# Designing a minibinder for UPF0102 protein E7326_03090

The target is UPF0102 protein E7326_03090, from Clostridia.

Target sequence: MSGSDIVRVGLLGEMIALAALRRKGMKLVCRRYRGGSGEIDLVMQDGKTLVFTEVKYRPMGRVGDGLHAVMQDKRRRLRSAAAHYLAAHPGQLADVRFDCVEVTRAGIRHVKNAF

Starting binder sequence: SFREYEKKLGKLSYIYTRLEEIRDELAERAKYSPAYKKIFERVKSLMDRVFDEMEKLLSELEKAEEKER

Folding the sequences together gives this model.
């Protein structure tokens, strides 16, 4: 499987989330950062805060407690990748935050400090 | 090409987020005004149509990449 197949699976959710965050005044730092034991869908800058963002794409609208059930392992992997990112950029003295953006047909839900 | 599809998807993603903001701005007024409620429902319908178009473009991108193999 090529990397383009993986990109297509997540592309729509990521693009919608990015557009939504940009409209809130956040700036894109990088996309799909891989490091440590995990991945970060979007690394964003929100003023002086560096925001590590997980994008959840749920076009069928199954929003509920399911987010709850996988959060602990995802939290660990996201934080591992974030630590790797910060180690690779040692001069950065920003506050950090971990957000989730859920994308559905009904809209976008941005949860600050979700992890 | 992939870049053409990504550009179109980016523009539609922007439009989708703008429609959502407009929908949210209308939500309170729609509770108390039949005129605003009609506009609110039309914005929701447009959001659904934009989402459908984005899904259609993603499907077309997948088919185009398969033909390039």
């Amino acid at each position: 499987m090529s990397g383009s197949d993986i990109v297509r699976v997540g592309l729509l959710g990521e693009m919608i989330a990015l557009a939504a965050l940009r409209r809130k005044g956040m700036k894109l730092v990088c996309r799909r950062y891989r490091g440590g034991s995990g991945e970060i869908d979007l690394v964003m800058q929100d003023g002086k805060t560096l925001v590590f963002t997980e994008v959840k794409y749920r076009p069928m609208g199954r929003v509920g407690d399911g987010l709850h059930a996988v959060m602990q392992d995802k939290r660990r992997r996201l934080r591992s990748a974030a630590a790797h990112y910060l180690a690779a950029h040692p001069g950065q003295l920003a506050d950090v935050r971990f957000d989730c953006v859920e994308v559905t047909r009904a809209g976008i839900r941005h949860v600050k400090n979700a992890f | 090409s992939f870049r053409e599809y990504e550009k179109k998807l980016g523009k539609l993603s922007y439009i989708y987020t703008r429609l959502e903001e407009i929908r949210d701005e209308l939500a309170e007024r729609a509770k108390y005004s039949p005129a605003y409620k009609k506009i609110f429902e039309r914005v929701k319908s447009l959001m659904d149509r934009v989402f459908d178009e984005m899904e259609k473009l993603l499907s077309e991108l997948e088919k185009a990449e398969e033909k390039e193999r």

Every structure and binding outcome described here is computed rather than measured.

## 1. Y16Q

On the binder's first helix, Y16 rests against target I16, G107 and I108 and hydrogen-bonds to the backbone of T104, R105 and G107. Does Y16Q leave predicted binding intact?

No, it impairs it severely, and no reliable bound arrangement emerges. Glutamine can form hydrogen bonds but probably lacks the reach and broad ring this site needs.

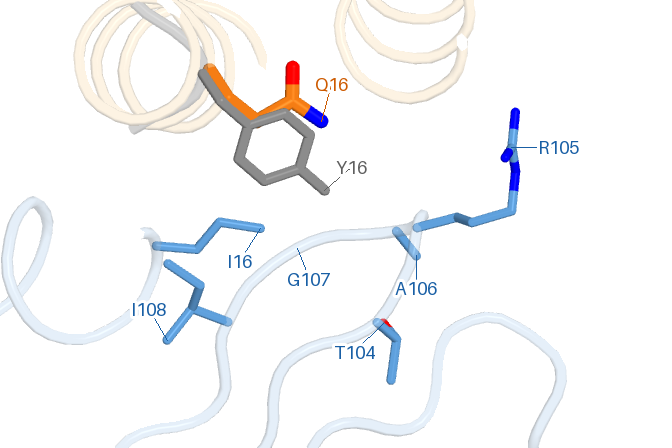
Y16Q near target I16 and T104 to I108, with the old side chain gray, the new one orange and target residues blue. Only one of the repeated predictions is pictured each time, with dashes for its possible hydrogen bonds; the text follows the consensus of the predictions, so the two can differ.

## 2. S13D

Binder S13, one helical turn earlier, lies against target I16. Is S13D predicted to improve on the parent sequence, the best design so far?

No, it is a large step backward, with no dependable placement on the target. A charge pressed against a nonpolar surface is likely costly, since it sheds water without gaining a partner.

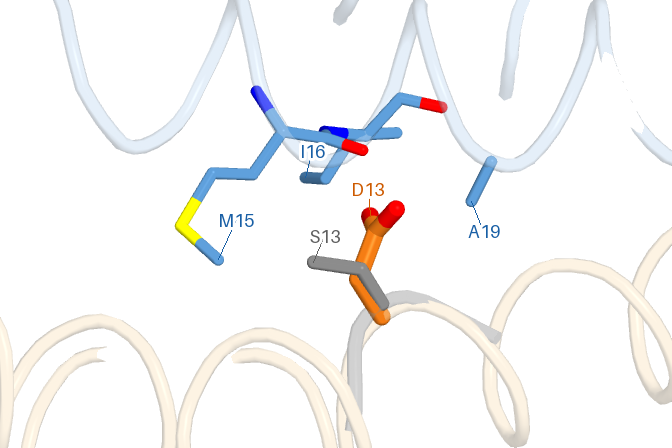
S13D, laid onto the earlier design's pose, near target M15, I16 and A19.

## 3. D48N

On the binder's second helix, D48 forms a salt bridge with target R105. Where should D48N rank against the parent sequence in predicted binding?

Above it, and the change is kept. N48 hydrogen-bonds to R105 through its own backbone, and binder F51 gains contact with target L12. Binder D52 and E55 also pair with R105, so this charge may be dispensable, though that alone does not explain a gain.

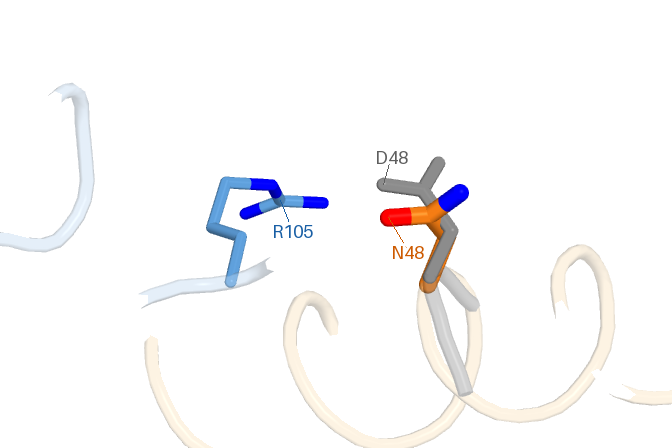
D48N beside target R105.

## 4. E6L

Early in the first helix, binder E6 makes a salt bridge with target R31. Is E6L a predicted gain, loss or wash?

A large loss. Leucine gives up the salt bridge and leans on target M15. A polar side chain may suit this spot better, although the contact swap may not account for so steep a drop.

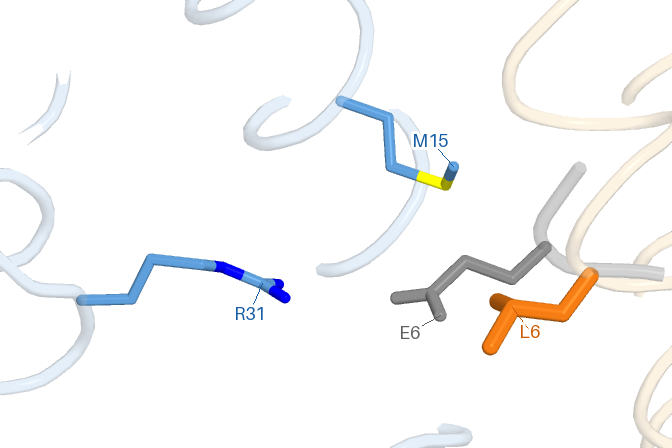
E6L with target M15 and R31.

## 5. E65Y

Near the end of the second helix, binder E65 lies along target R8 and pairs with its charge. Does modelled binding survive E65Y intact?

No, it weakens. Tyrosine finds no lasting partner, and binder E62 also loses touch with R8. The ring apparently offers nothing to replace the acid's interactions.

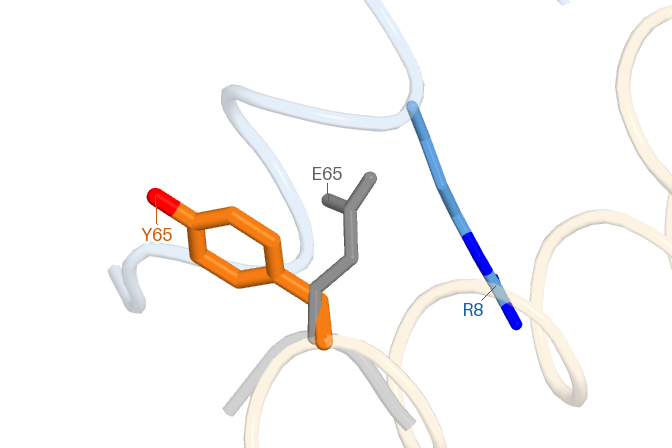
E65Y beside target R8.

## 6. S13I and E20N

In the first helix, binder S13 now touches target M15 and I16, while E20 contacts target G107 and I108 and hydrogen-bonds to the I108 backbone. Is S13I with E20N expected to improve on the parent sequence?

Yes, and both changes are carried forward. I13 sits on M15 and I16, plausibly a better match for these nonpolar residues. N20 keeps the I108 contact and hydrogen bond but leaves G107. Neither change can take the credit alone.

Elsewhere, binder E21 settles against target R23 and binder N48 gains a side-chain hydrogen bond to target R105. Binder T17 loses target I108, and the salt bridge from binder E6 to target R31 disappears, suggesting that it is not essential.

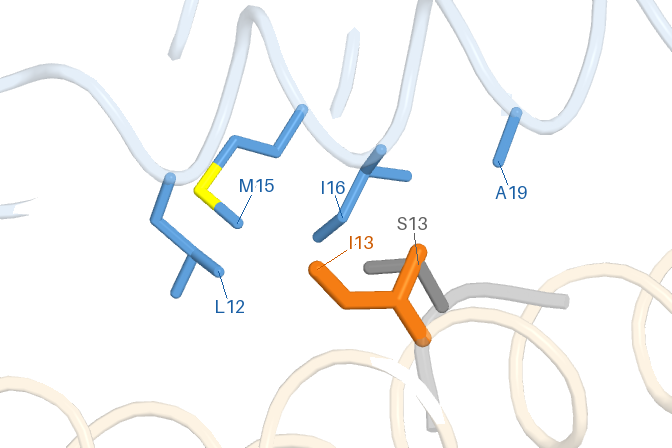
S13I with target L12, M15, I16 and A19.

## 7. F2I

Binder F2, at the start of the first helix, has no consistent contact with the target. How should F2I rank against the parent sequence in computed binding?

About level, so F2 stays. Isoleucine finds no regular partner either, which probably explains why the swap matters little.

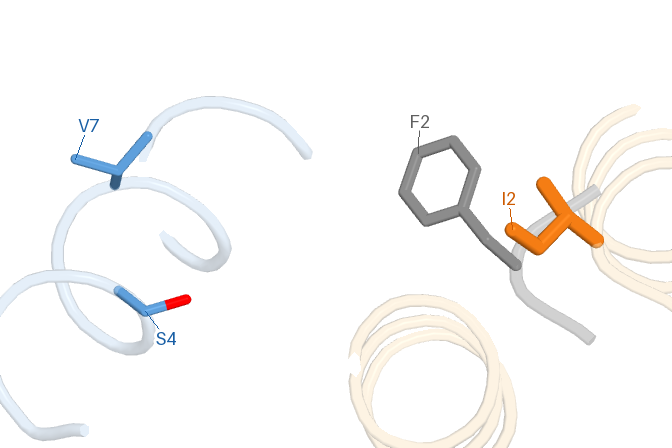
F2I near target S4 and V7.

## 8. F51L

From the second helix, binder F51 nestles among target I16, Y57, P59, T104 and R105. Do the predictions make F51L a gain, a loss or a wash?

A large loss. Leucine reaches only Y57 and R105, and binder Y16 loses its hydrogen bonds to the backbone of target R105 and G107. The larger ring seems both to fill this hollow and to help keep the tyrosine seated.

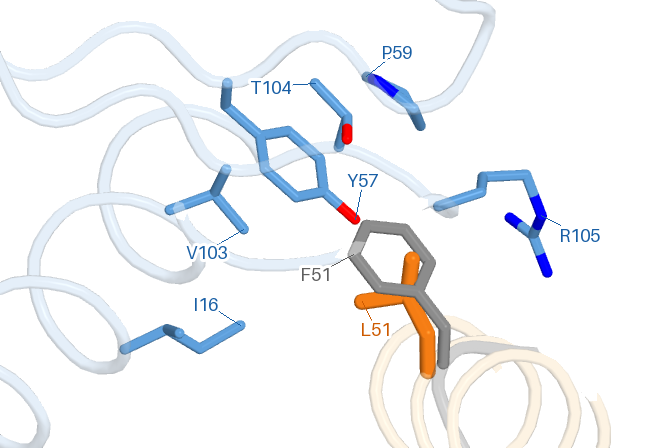
F51L among target I16, Y57, P59, V103, T104 and R105.

## 9. E65I

In the current parent sequence, binder E65 makes no persistent target contact. Does E65I preserve predicted binding?

No, it impairs it, even though I65 touches target G3 and binder E62 picks up target V7. The contacts do not explain the drop. With tyrosine also faring worse, this exposed helix end may simply favor a charged side chain.

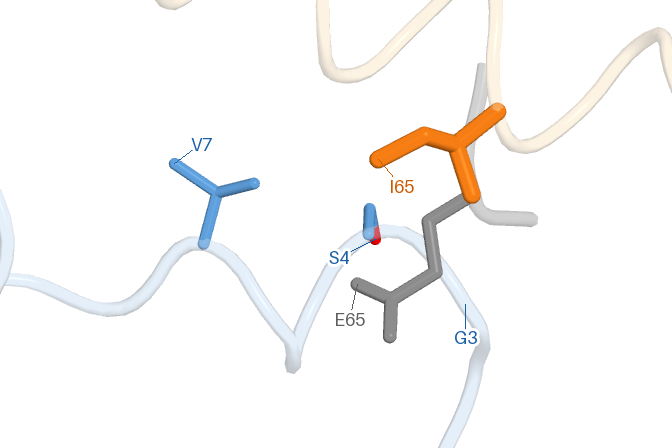
E65I near target G3, S4 and V7.

## 10. M47L

Binder M47, on the second helix, only grazes target R105, A106 and G107. Is M47L a predicted improvement on the parent sequence?

No, the two are roughly equal, and M47 stays. Leucine skims the same residues, while binder Y16 regains contact with G107. Either nonpolar side chain seems adequate at this fringe.

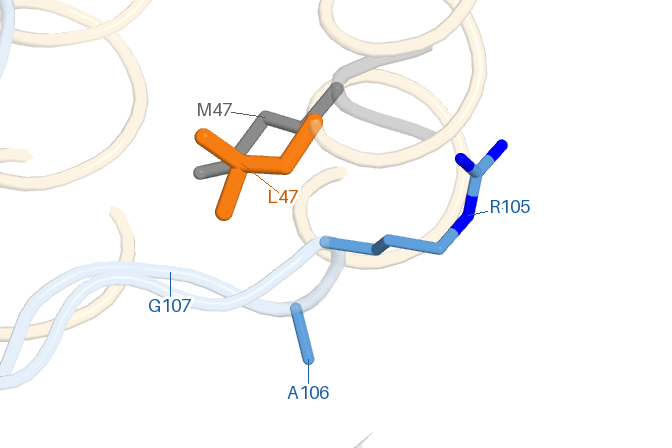
M47L beside target R105, A106 and G107.

## 11. M54W and E55K

In the second helix, binder M54 rests on target L12 and I16, and E55 forms a salt bridge with target R105. Where does M54W with E55K rank in predicted binding?

Far below the parent sequence, with no trustworthy bound structure. Tryptophan may be too bulky, and lysine may repel R105, but this design cannot separate the two effects.

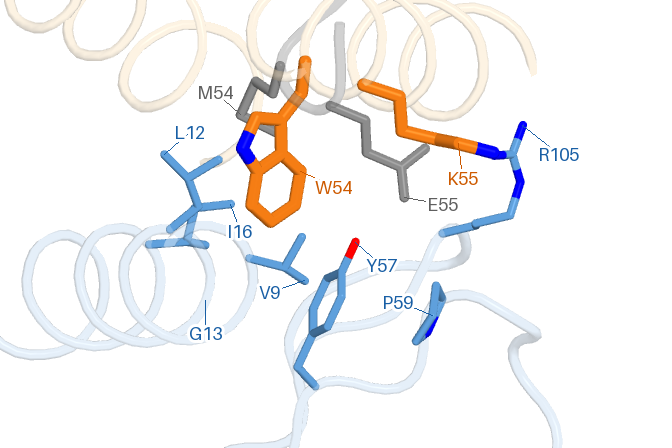
M54W and E55K with target V9, L12, G13, I16, Y57, P59 and R105.

## 12. L58H

Farther along the second helix, binder L58 just brushes target L12. Is L58H a computed gain, loss or wash?

A gain, and it joins the parent sequence. Histidine lies against target V9 and L12 and hydrogen-bonds to the G10 backbone, while binder F2 and L61 also reach V9. A ring with polar nitrogens likely suits this loop, which offers both nonpolar side chains and exposed backbone.

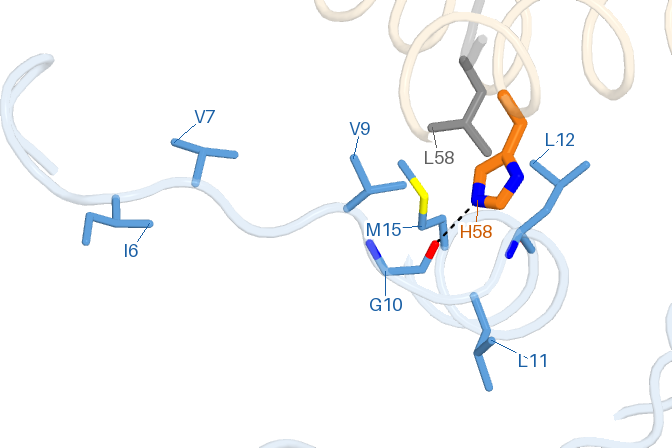
L58H with target I6, V7, V9, G10, L11, L12 and M15.

## 13. M54L

Binder M54 still lies against target L12 and I16. Does M54L leave expected binding intact?

Yes, essentially untouched, though M54 is retained. The shorter leucine makes only glancing contact with both residues. The site appears to tolerate a looser fit from a medium-sized nonpolar side chain.

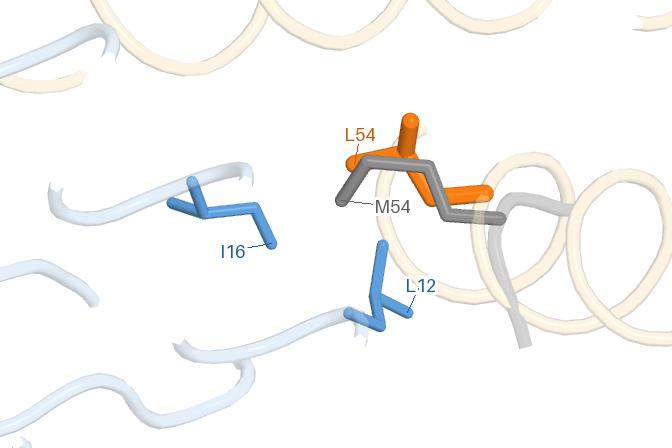
M54L beside target L12 and I16.

## 14. N48D

Binder N48 hydrogen-bonds to target R105. Is N48D, which restores the starting residue, predicted to beat the parent sequence?

No, they are about equal, and N48 stays. Aspartate forms a salt bridge with R105 and hydrogen-bonds to it through the binder's backbone. Asparagine's earlier advantage therefore seems to depend on the surrounding sequence.

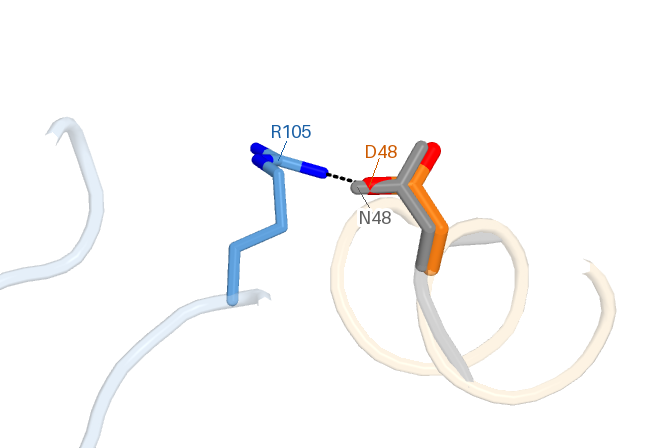
N48D beside target R105.

## 15. Y16P

Binder Y16 contacts target I16 and I108 and hydrogen-bonds to the backbone of T104, R105 and G107. How should Y16P rank against the parent sequence in modelled binding?

Far below it. Proline keeps only I16. Binder T17 loses target A19, binder H58 loses its bond to target G10, and binder F2 moves from target V9 to L11, M15 and R31. Proline may distort the helix, but the similar result with glutamine points to the missing tyrosine as a shared cause.

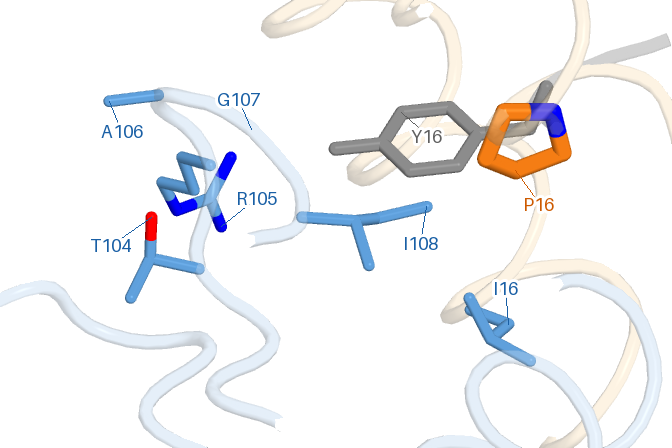
Y16P near target I16 and T104 to I108.

## 16. R23E

The binder's own R23, on the first helix, hydrogen-bonds to the backbone of target A106. Is R23E a predicted gain, loss or wash?

A wash, so arginine stays. Glutamate loses the bond and hardly reaches target A106 and G107. This peripheral bond probably contributes little, as water can readily replace it.

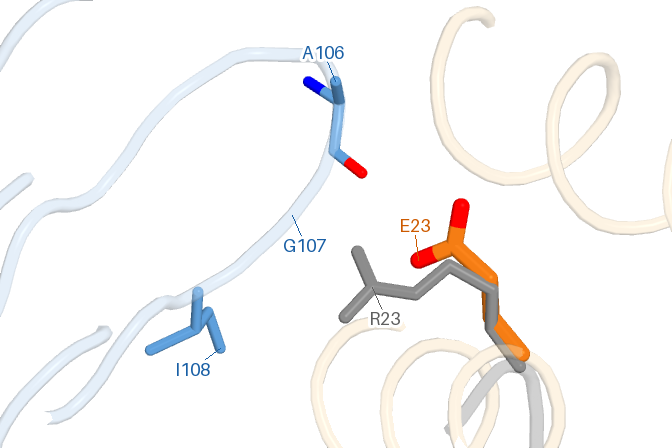
Binder R23E near target A106, G107 and I108.

## 17. E55L

Binder E55 pairs with the charge of target R105. Does predicted binding hold up with E55L?

Yes, it is essentially unchanged, and E55 is retained. Leucine lightly brushes target L12, Y57 and R105. The salt bridge seems expendable, so its loss alone is unlikely to explain design 11, leaving tryptophan's bulk, lysine's charge or both as suspects.

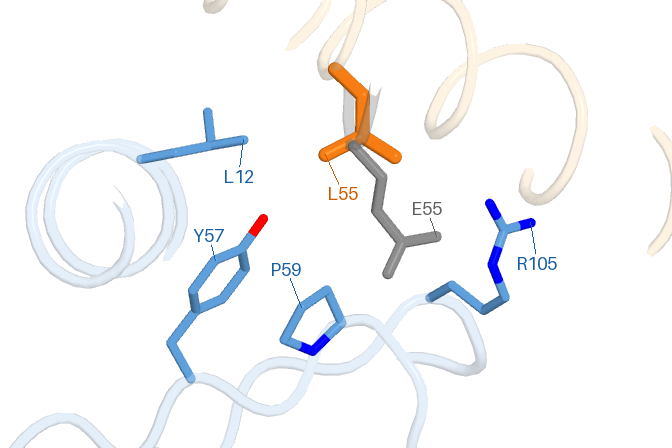
E55L with target L12, Y57, P59 and R105.

## The best design

Design 12 is the best overall, carrying S13I, E20N, D48N and L58H. It is predicted to bind far better than the starting sequence, with a confidently modelled interface.

Final binder sequence: SFREYEKKLGKLIYIYTRLNEIRDELAERAKYSPAYKKIFERVKSLMNRVFDEMEKLHSELEKAEEKER

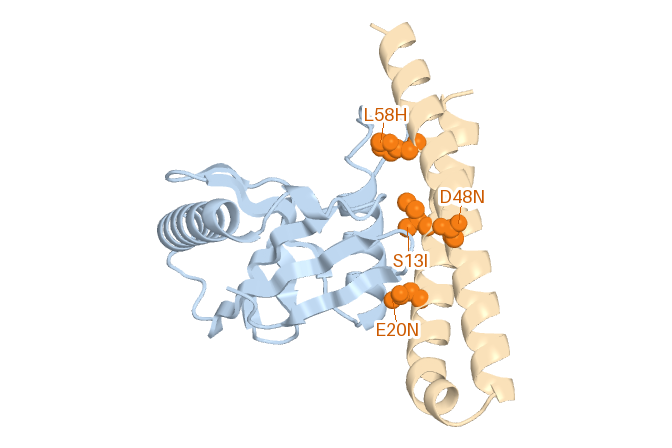
The whole final complex, with the target pale blue, the binder pale orange and side chains that differ from the start as orange spheres.

## What this target wants from a binder

Above all, the predictions favor aromatic side chains at binder positions 16 and 51. Tyrosine at 16 reaches the target backbone at T104, R105 and G107, while phenylalanine at 51 fills the hollow by target Y57 and P59.

The target's L12, M15 and I16 appear to suit nonpolar partners, such as binder I13 and methionine or leucine at 54. I13 is supported only together with binder N20, which bonds to the target's I108 backbone. Histidine at binder position 58 is favored for engaging the target loop at V9 and G10.

Individual polar contacts from binder positions 23, 48 and 55 look negotiable, and conservative swaps at 2 and 47 matter little. Glutamate is preferred at 6 and 65 over the replacements tried, for reasons the contacts leave unclear.

The predictions argue against shrinking either aromatic anchor, placing aspartate at binder position 13, or combining tryptophan at 54 with lysine at 55.